# A Two-Helix Minibinder on a MerR-Family Regulator

## The starting design and its seat

The target was a putative MerR family transcriptional regulator from Actinomycetota, possibly a single domain of it. MerR proteins are bacterial regulators of gene expression.

Target sequence: MSDLKPCIHTLPAWTAAGIRAVVPMSELPTVFPETFDKVARLVTAAGGMVVGPAYARYFGMPTDVVDMEIGFGIAAPVESEELVVTAHPTRRAVIATHIGPYDTLAESYEKLMPWLESQDLDLDDSMFEFYDTGPEVPPADTVTRLVFPLD

The binder was a 92-residue minibinder whose contacts came from two helices.

Starting design: MARLTLEEVEELLERMRREYEELARRLERRIREARREVEEGGEGSELSRRRLRRLYRMLIGIVTAYNAFLFFGWRLKRRVRRREERERRRRQ

Here is the predicted structure of the unmutated complex.
């Protein structure tokens, strides 16, 4: 069992390229993989370079629709009509690292909520998941960072 | 719509939880079926492996949205609970 250790960290500046969409819950299975592929193609077409991390960003409670942005960290800003390119400054964030299969992530969230309650922090209105490992890594070794920027 | 009670928030969260879990269960059934095809493989077993990988990637989309739902649900409950406590104190 991984020892989740949420801490306030300094998240260094990074540039994100993503696609923001409001997606019906029923469409998530197709939209998620297709959007990663589309972002990678658009970044390359704009002369950019994907450097990581792969991420999902959520802007409010998912319901029957989900307001989300899916994308990658990129080396330098690019121009594209279809991409949302954001220069994220250096920022404090609560970061918790989950090592293990995606279907065990909820356990980490369950541990994280009491910890967050005890800290009484002012968090940003959005949150990220960073997918630090690719599909080549066995499920037991998969690394996901849970990232909650401070406002 | 903006002024839900804590009980109404908990009911909303439980309904949404069931909907995400139902969607995940349906996709997990498809994954079990595809895995069986790989194990029983013949000439088409490599195509079945590619399909299995795609199905897992599709499941990840549901799982990550569910995780965000857990976080935002906790924040909503906390906000409503604190509002109700403030209102109760004002009445005393």
């Amino acid at each position: 069992m991984s020892d989740l250790k949420p801490c306030i960290h300094t998240l260094p500046a990074w540039t994100a390229a993503g696609i923001r969409a409001v997606v019906p819950m029923s469409e998530l299975p197709t939209v998620f993989p297709e959007t990663f592929d589309k972002v990678a193609r658009l970044v390359t077409a704009a002369g950019g370079m994907v450097v990581g991390p792969a991420y999902a960003r959520y802007f409010g409670m998912p319901t029957d629709v989900v307001d989300m942005e899916i994308g990658f960290g990129i080396a330098a800003p690019v121009e594209s009509e279809e991409l949302v390119v954001t220069a994220h400054p250096t920022r404090r964030a609560v970061i918790a690292t989950h090592i293990g299969p995606y279907d065990t992530l909820a356990e980490s969230y369950e541990k994280l909520m009491p910890w967050l309650e005890s800290q009484d922090l002012d968090l940003d209105d959005s949150m990220f998941e960073f997918y630090d490992t690719g599909p080549e890594v066995p499920p037991a070794d998969t690394v996901t960072r849970l990232v909650f920027p401070l406002d | 719509m903006a002024r839900l009670t804590l009980e109404e928030v908990e009911e909303l969260l439980e309904r949404m939880r069931r909907e995400y879990e139902e969607l995940a269960r349906r996709l997990e059934r498809r994954i079990r079926e595809a895995r069986r095809e790989v194990e029983e493989g013949g000439e088409g077993s490599e195509l079945s492996r590619r399909r299995l990988r795609r199905l897992y990637r599709m499941l990840i989309g549901i799982v990550t949205a569910y995780n965000a739902f857990l976080f935002f649900g906790w924040r909503l409950k906390r906000r409503v609970r604190r509002r109700e406590e403030r209102e109760r104190r004002r009445r005393q």

Structures and outcomes alike were computed, not measured: each effect was read by comparing how favorable the modelled interfaces looked.

In the starting model, helix 1 of the binder laid Leu13, Met16, Tyr20 and Leu23 along the target's Met25, Met61, Pro62 and Thr63. Helix 2 carried most of the interface. Its Phe71 sat among the target's Tyr109, Met113, Leu116, Leu123, Met127 and Phe148, while Phe72 lay against Tyr58, Met61 and Met127. Around this greasy center, binder Arg54 paired with target Glu34, and binder Arg75 with target Asp125.

Each mutant below was built on the best design so far, the incumbent, and replaced it only if predicted to bind better.

## The aromatic face of helix 2

The first mutant carried p.Phe69Leu/p.Phe72Ile. The pair was predicted to compromise affinity for the target severely, so the starting design stayed the incumbent. Binder Phe69 had rested on target Met61 and Pro62, and Phe72 on a broad patch from Tyr58 to Met127. Leu69 touched Met25 instead, Ile72 kept only Pro62, and the whole binder shifted. Probably the smaller, non-aromatic side chains could not cover the same surface.

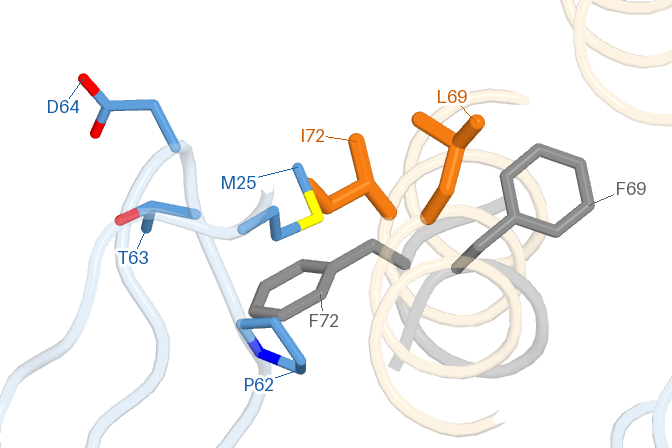
Close-up of p.Phe69Leu/p.Phe72Ile, with the old side chains in gray, the new ones in orange and the target's Met25, Pro62, Thr63 and Asp64 in blue. These views use one predicted model apiece and draw its polar contacts as dashes; the text goes by what most predictions agree on, which may be fewer bonds.

Next came p.Tyr66Leu/p.Leu70Met. Think of it as a predicted downgrade to binding, plain rather than drastic; the incumbent stood. Binder Tyr66 had touched target Ala106, and Leu70 had touched both Ala106 and Tyr109. Leu66 found no lasting partner and Met70 held only Tyr109. The loss of Ala106 from both positions may have contributed.

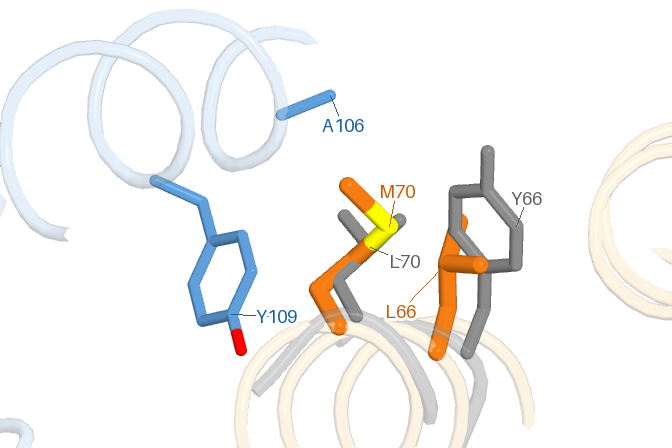
Close-up of p.Tyr66Leu/p.Leu70Met beside the target's Ala106 and Tyr109.

The third mutant combined p.Met58Phe/p.Phe71Arg. Basically, it pushed predicted binding downward, and the incumbent was kept. Phe58 held target Pro29 and added Thr30 and Pro33. Arg71, however, lost Leu116, Leu123 and Phe148, and the pose moved. A charged side chain was likely a poor substitute for an aromatic one in so greasy a pocket, though the pairing leaves the share of each mutation open.

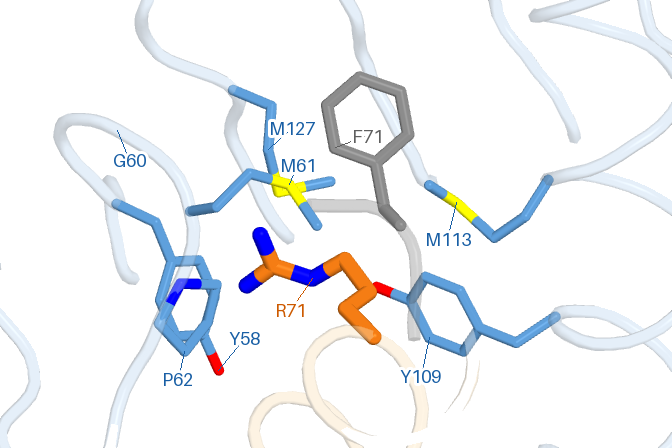
Close-up of p.Phe71Arg near the target's Tyr58, Gly60, Met61, Pro62, Tyr109, Met113 and Met127.

## Small residues and their neighbors

Two glycines of helix 2 were replaced in p.Gly61Met/p.Gly73Lys. Computationally, the binder carrying both bound far less favorably than the incumbent, which remained in place. Gly61 had lain lightly near target Leu28 and Phe32, and Gly73 near Met61. The model did not place the new side chains reliably, so their contacts cannot be read. Lack of room for larger side chains is a plausible reason, but no more than that.

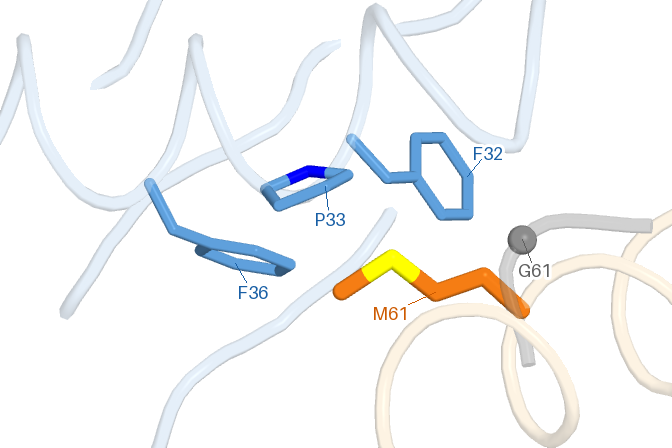
Close-up of p.Gly61Met with the target's Phe32, Pro33 and Phe36.

The mutant p.Phe69Leu/p.Leu70Phe followed. It was predicted to compromise affinity strongly, leaving the incumbent unchanged. Leu69 lost the target's Met61 and Pro62 without finding a steady replacement, and Phe70 kept Tyr109 but gave up Ala106. Binder Phe71 also lost its contact with Tyr109. The shorter side chain at position 69 probably left part of the surface uncovered.

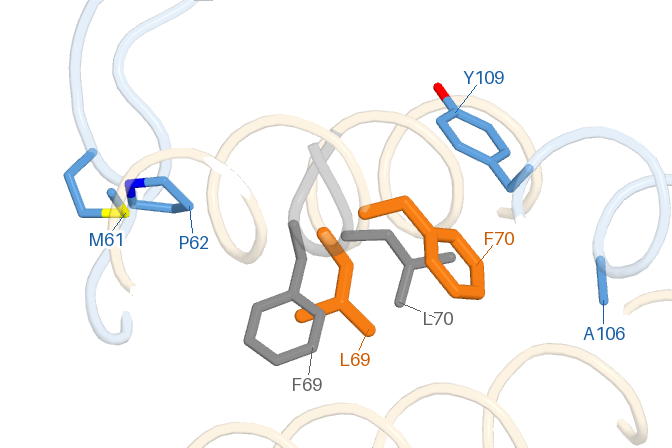
Close-up of p.Phe69Leu/p.Leu70Phe with the target's Met61, Pro62, Ala106 and Tyr109.

With p.Leu23Pro/p.Ala68Gly, one mutation fell in each helix. Think of the pair as a predicted downgrade, again of plain size; it was not carried forward. Leu23 had covered target Met25, which Pro23 did not reach. Gly68 lost Tyr58 and kept only a faint touch on Pro62. Contacts from binder Leu13, Met16 and Glu19 vanished too. Proline tends to disrupt helices, which may explain the wider loss along helix 1.

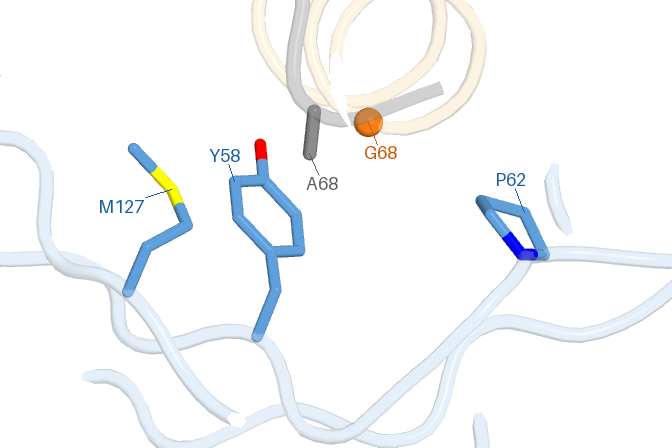
Close-up of p.Ala68Gly with the target's Tyr58, Pro62 and Met127.

## Phe72 and its surroundings

The mutant p.Ile60Tyr/p.Phe72Gln returned to Phe72. Basically, it pushed predicted binding sharply downward, and the incumbent stayed. Ile60 had sat against target Phe32 and Tyr102, and Phe72 on its broad patch around Met61 and Met127. Neither new side chain could be located with confidence. Polar glutamine was probably ill suited to Phe72's largely greasy surroundings.

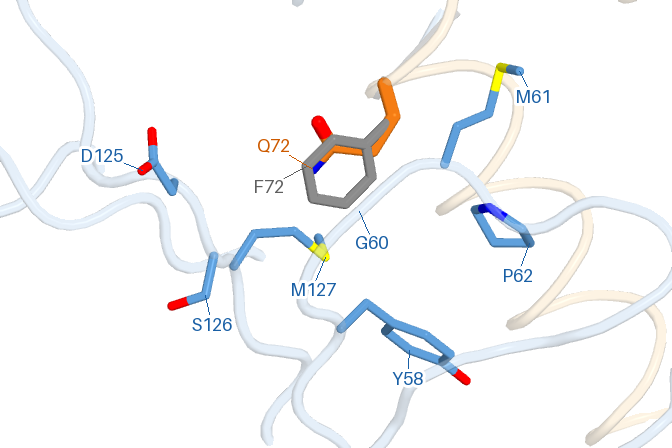
Close-up of p.Phe72Gln, laid onto the earlier design's pose, with the target's Tyr58, Gly60, Met61, Pro62, Asp125, Ser126 and Met127.

A milder change at the same site came with p.Leu13Phe/p.Phe72Leu. Computationally, this binder too bound far less favorably than the incumbent, which was retained. Leu13 had touched target Met61. The model again gave no dependable position for either replacement. Leucine is greasy but smaller than phenylalanine and not aromatic, a possible reason for the loss.

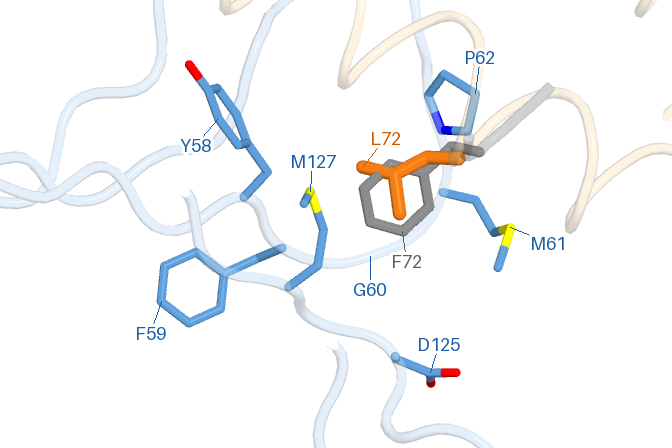
Close-up of p.Phe72Leu with the target's Tyr58, Phe59, Gly60, Met61, Pro62, Asp125 and Met127.

The next mutant was p.Tyr20Phe/p.Ala68Met. The pair was predicted to compromise affinity heavily, so the starting design was still the incumbent. Phe20 lost Tyr20's hydrogen bond to the backbone of target Thr63 and only grazed Met25. Met68 kept Tyr58 and Pro62 and gained Val66, while helix 1 contacts from Leu13, Met16 and Glu19 disappeared. The bulk of Met68 may have pushed the helices out of register with the target.

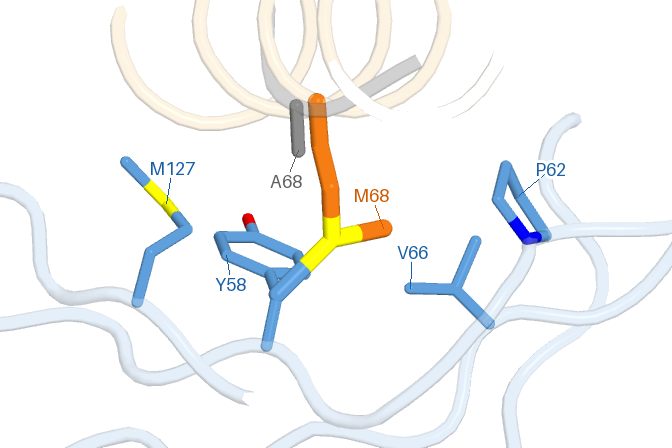
Close-up of p.Ala68Met with the target's Tyr58, Pro62, Val66 and Met127.

## The polar seam

The mutant p.Tyr20Phe/p.Ile60Gln paired the same helix 1 mutation with a polar residue on helix 2. Think of it as a predicted upgrade to binding; it became the new incumbent, and both mutations were carried forward. Phe20 kept target Met25 and Pro62 but not the bond to Thr63. Gln60 kept Phe32 and Tyr102, reached Tyr131, and added a hydrogen bond to Tyr102. That new bond may have helped, but the two mutations were not separated.

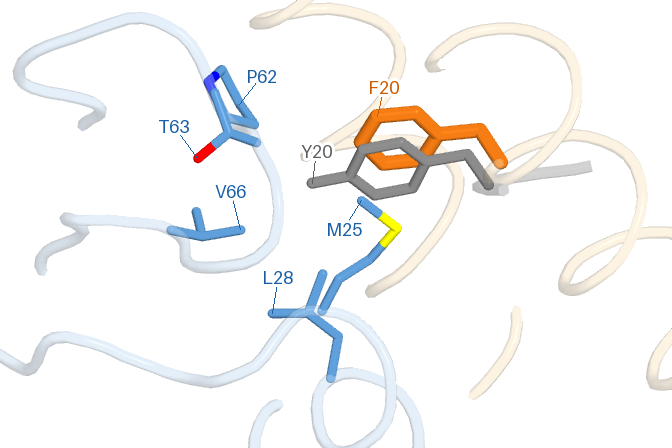
Close-up of p.Tyr20Phe with the target's Met25, Leu28, Pro62, Thr63 and Val66.

On this background came p.Tyr66Lys/p.Leu70Met. Basically, it pushed predicted binding nowhere, and the incumbent was kept. Lys66 lost Tyr66's contact with target Ala106, but Met70 held both Ala106 and Tyr109, as Leu70 had. That preserved contact may be why the change cost so little.

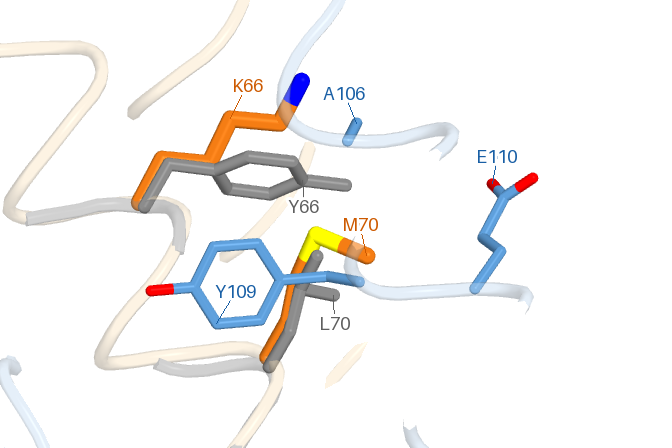
Close-up of p.Tyr66Lys/p.Leu70Met with the target's Ala106, Tyr109 and Glu110.

The following mutant was p.Met58Ile/p.Thr64Met. Computationally, it bound far less favorably than the incumbent, which was left unaltered. Ile58 still touched target Pro29. Thr64 had hydrogen-bonded to Tyr58, Glu129 and Tyr131; Met64 kept contact with Phe32 and Tyr131 but formed none of those bonds. Methionine's inability to replace them is a likely reason. Binder Arg54 also lost its salt bridge with Glu34.

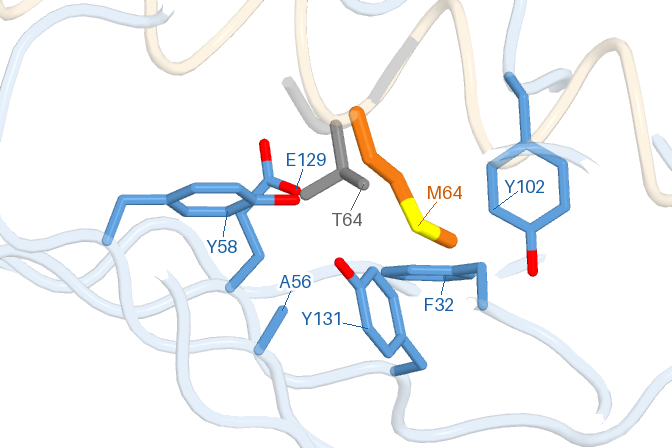
Close-up of p.Thr64Met with the target's Phe32, Ala56, Tyr58, Tyr102, Glu129 and Tyr131.

## The tight center of helix 2

In p.Ala65Leu/p.Arg78Lys, one small and one charged residue changed. The pair was predicted to compromise affinity, and the incumbent held. Leu65 touched target Met25, Leu28, Tyr58, Pro62 and Val66, yet the backbone hydrogen bond from position 65 to Tyr58 was lost. Lys78 stayed near Glu117 without the salt bridges Arg78 had made to Glu117 and Asp120. The larger side chain at 65 may have disturbed a close fit.

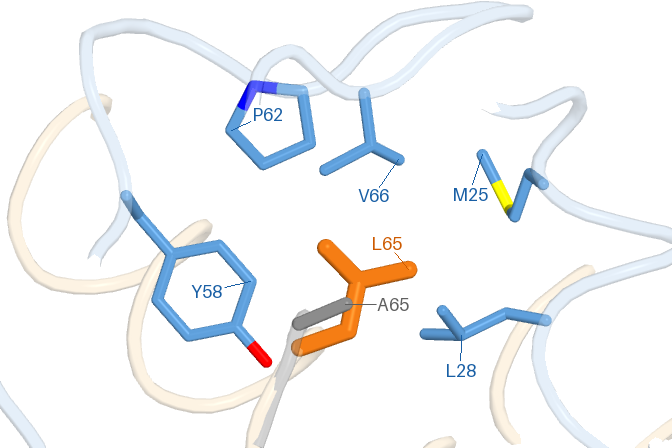
Close-up of p.Ala65Leu with the target's Met25, Leu28, Tyr58, Pro62 and Val66.

Then p.Met58Phe/p.Asn67Trp was modelled. Think of it as a steep predicted downgrade to binding; the incumbent remained. Phe58 kept target Pro29. Trp67 spread over His98, Leu105, Tyr109 and Leu146, but Asn67's hydrogen bond to Glu129 was gone, as was binder Gln60's to Tyr102. The bulk of tryptophan probably displaced its neighbors, so broader contact did not mean better predicted binding.

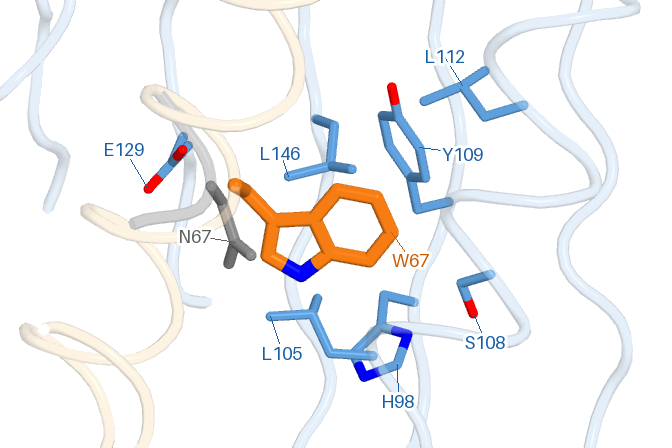
Close-up of p.Asn67Trp with the target's His98, Leu105, Ser108, Tyr109, Leu112, Glu129 and Leu146.

The last mutant was p.Thr64Ser/p.Phe71Tyr. Basically, it pushed predicted binding upward and replaced the incumbent. Ser64 kept the hydrogen bonds to target Tyr58, Glu129 and Tyr131. Tyr71 kept Leu116, Leu123, Met127 and Phe148, losing Met113 but touching Tyr109. Salt bridges from binder Arg75 and Arg78 disappeared, so the gain was not uniform. Both replacements preserved the key character of the originals, which may be why they were tolerated; the contacts do not show which one brought the improvement.

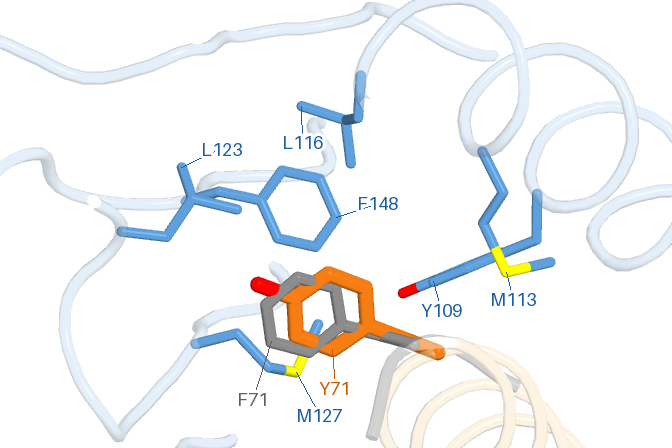
Close-up of p.Phe71Tyr with the target's Tyr109, Met113, Leu116, Leu123, Met127 and Phe148.

This final incumbent was the best design overall, predicted to bind far better than the start. It carried p.Tyr20Phe/p.Ile60Gln/p.Thr64Ser/p.Phe71Tyr.

Final design: MARLTLEEVEELLERMRREFEELARRLERRIREARREVEEGGEGSELSRRRLRRLYRMLQGIVSAYNAFLYFGWRLKRRVRRREERERRRRQ

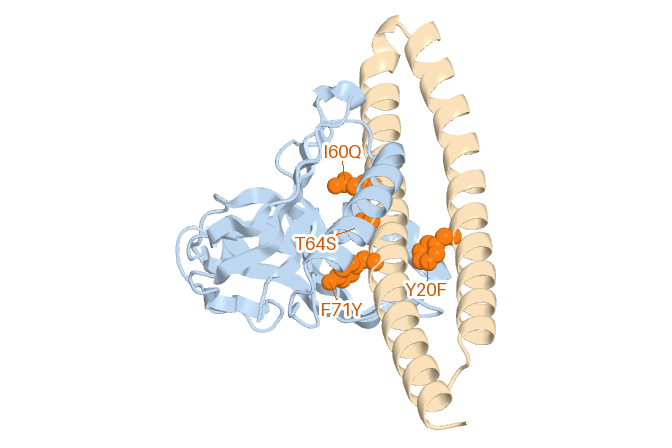
The whole final complex, with the target in pale blue, the binder in pale orange and the side chains that differ from the start as orange spheres.

## What this target wants from a binder

The predictions favored an aromatic core on helix 2. Position 71 accepted phenylalanine or tyrosine against the target's Leu116, Leu123, Met127 and Phe148, whereas arginine came with a loss. Phenylalanine was best kept at 72, since isoleucine, glutamine and leucine all accompanied large losses, and probably at 69, where leucine did poorly twice. Each of those replacements had a partner, so the individual costs remain uncertain.

Beside this core, the target favored small polar groups. Serine or threonine at 64 could hydrogen-bond to Tyr58, Glu129 and Tyr131, and glutamine at 60 could do so to Tyr102. Alanine looked the safest choice at 65 and 68, and asparagine at 67; larger replacements there accompanied losses even when they touched more of the target.

On helix 1, a greasy residue at 20 and leucine at 23 suited Met25, although phenylalanine at 20 appeared in both a poor and an improved mutant. Position 66 looked more forgiving, at least with lysine there and methionine at 70. The predictions advised against proline within helix 1, charge in the pocket around Phe148, and bulk where the helix runs close to the target.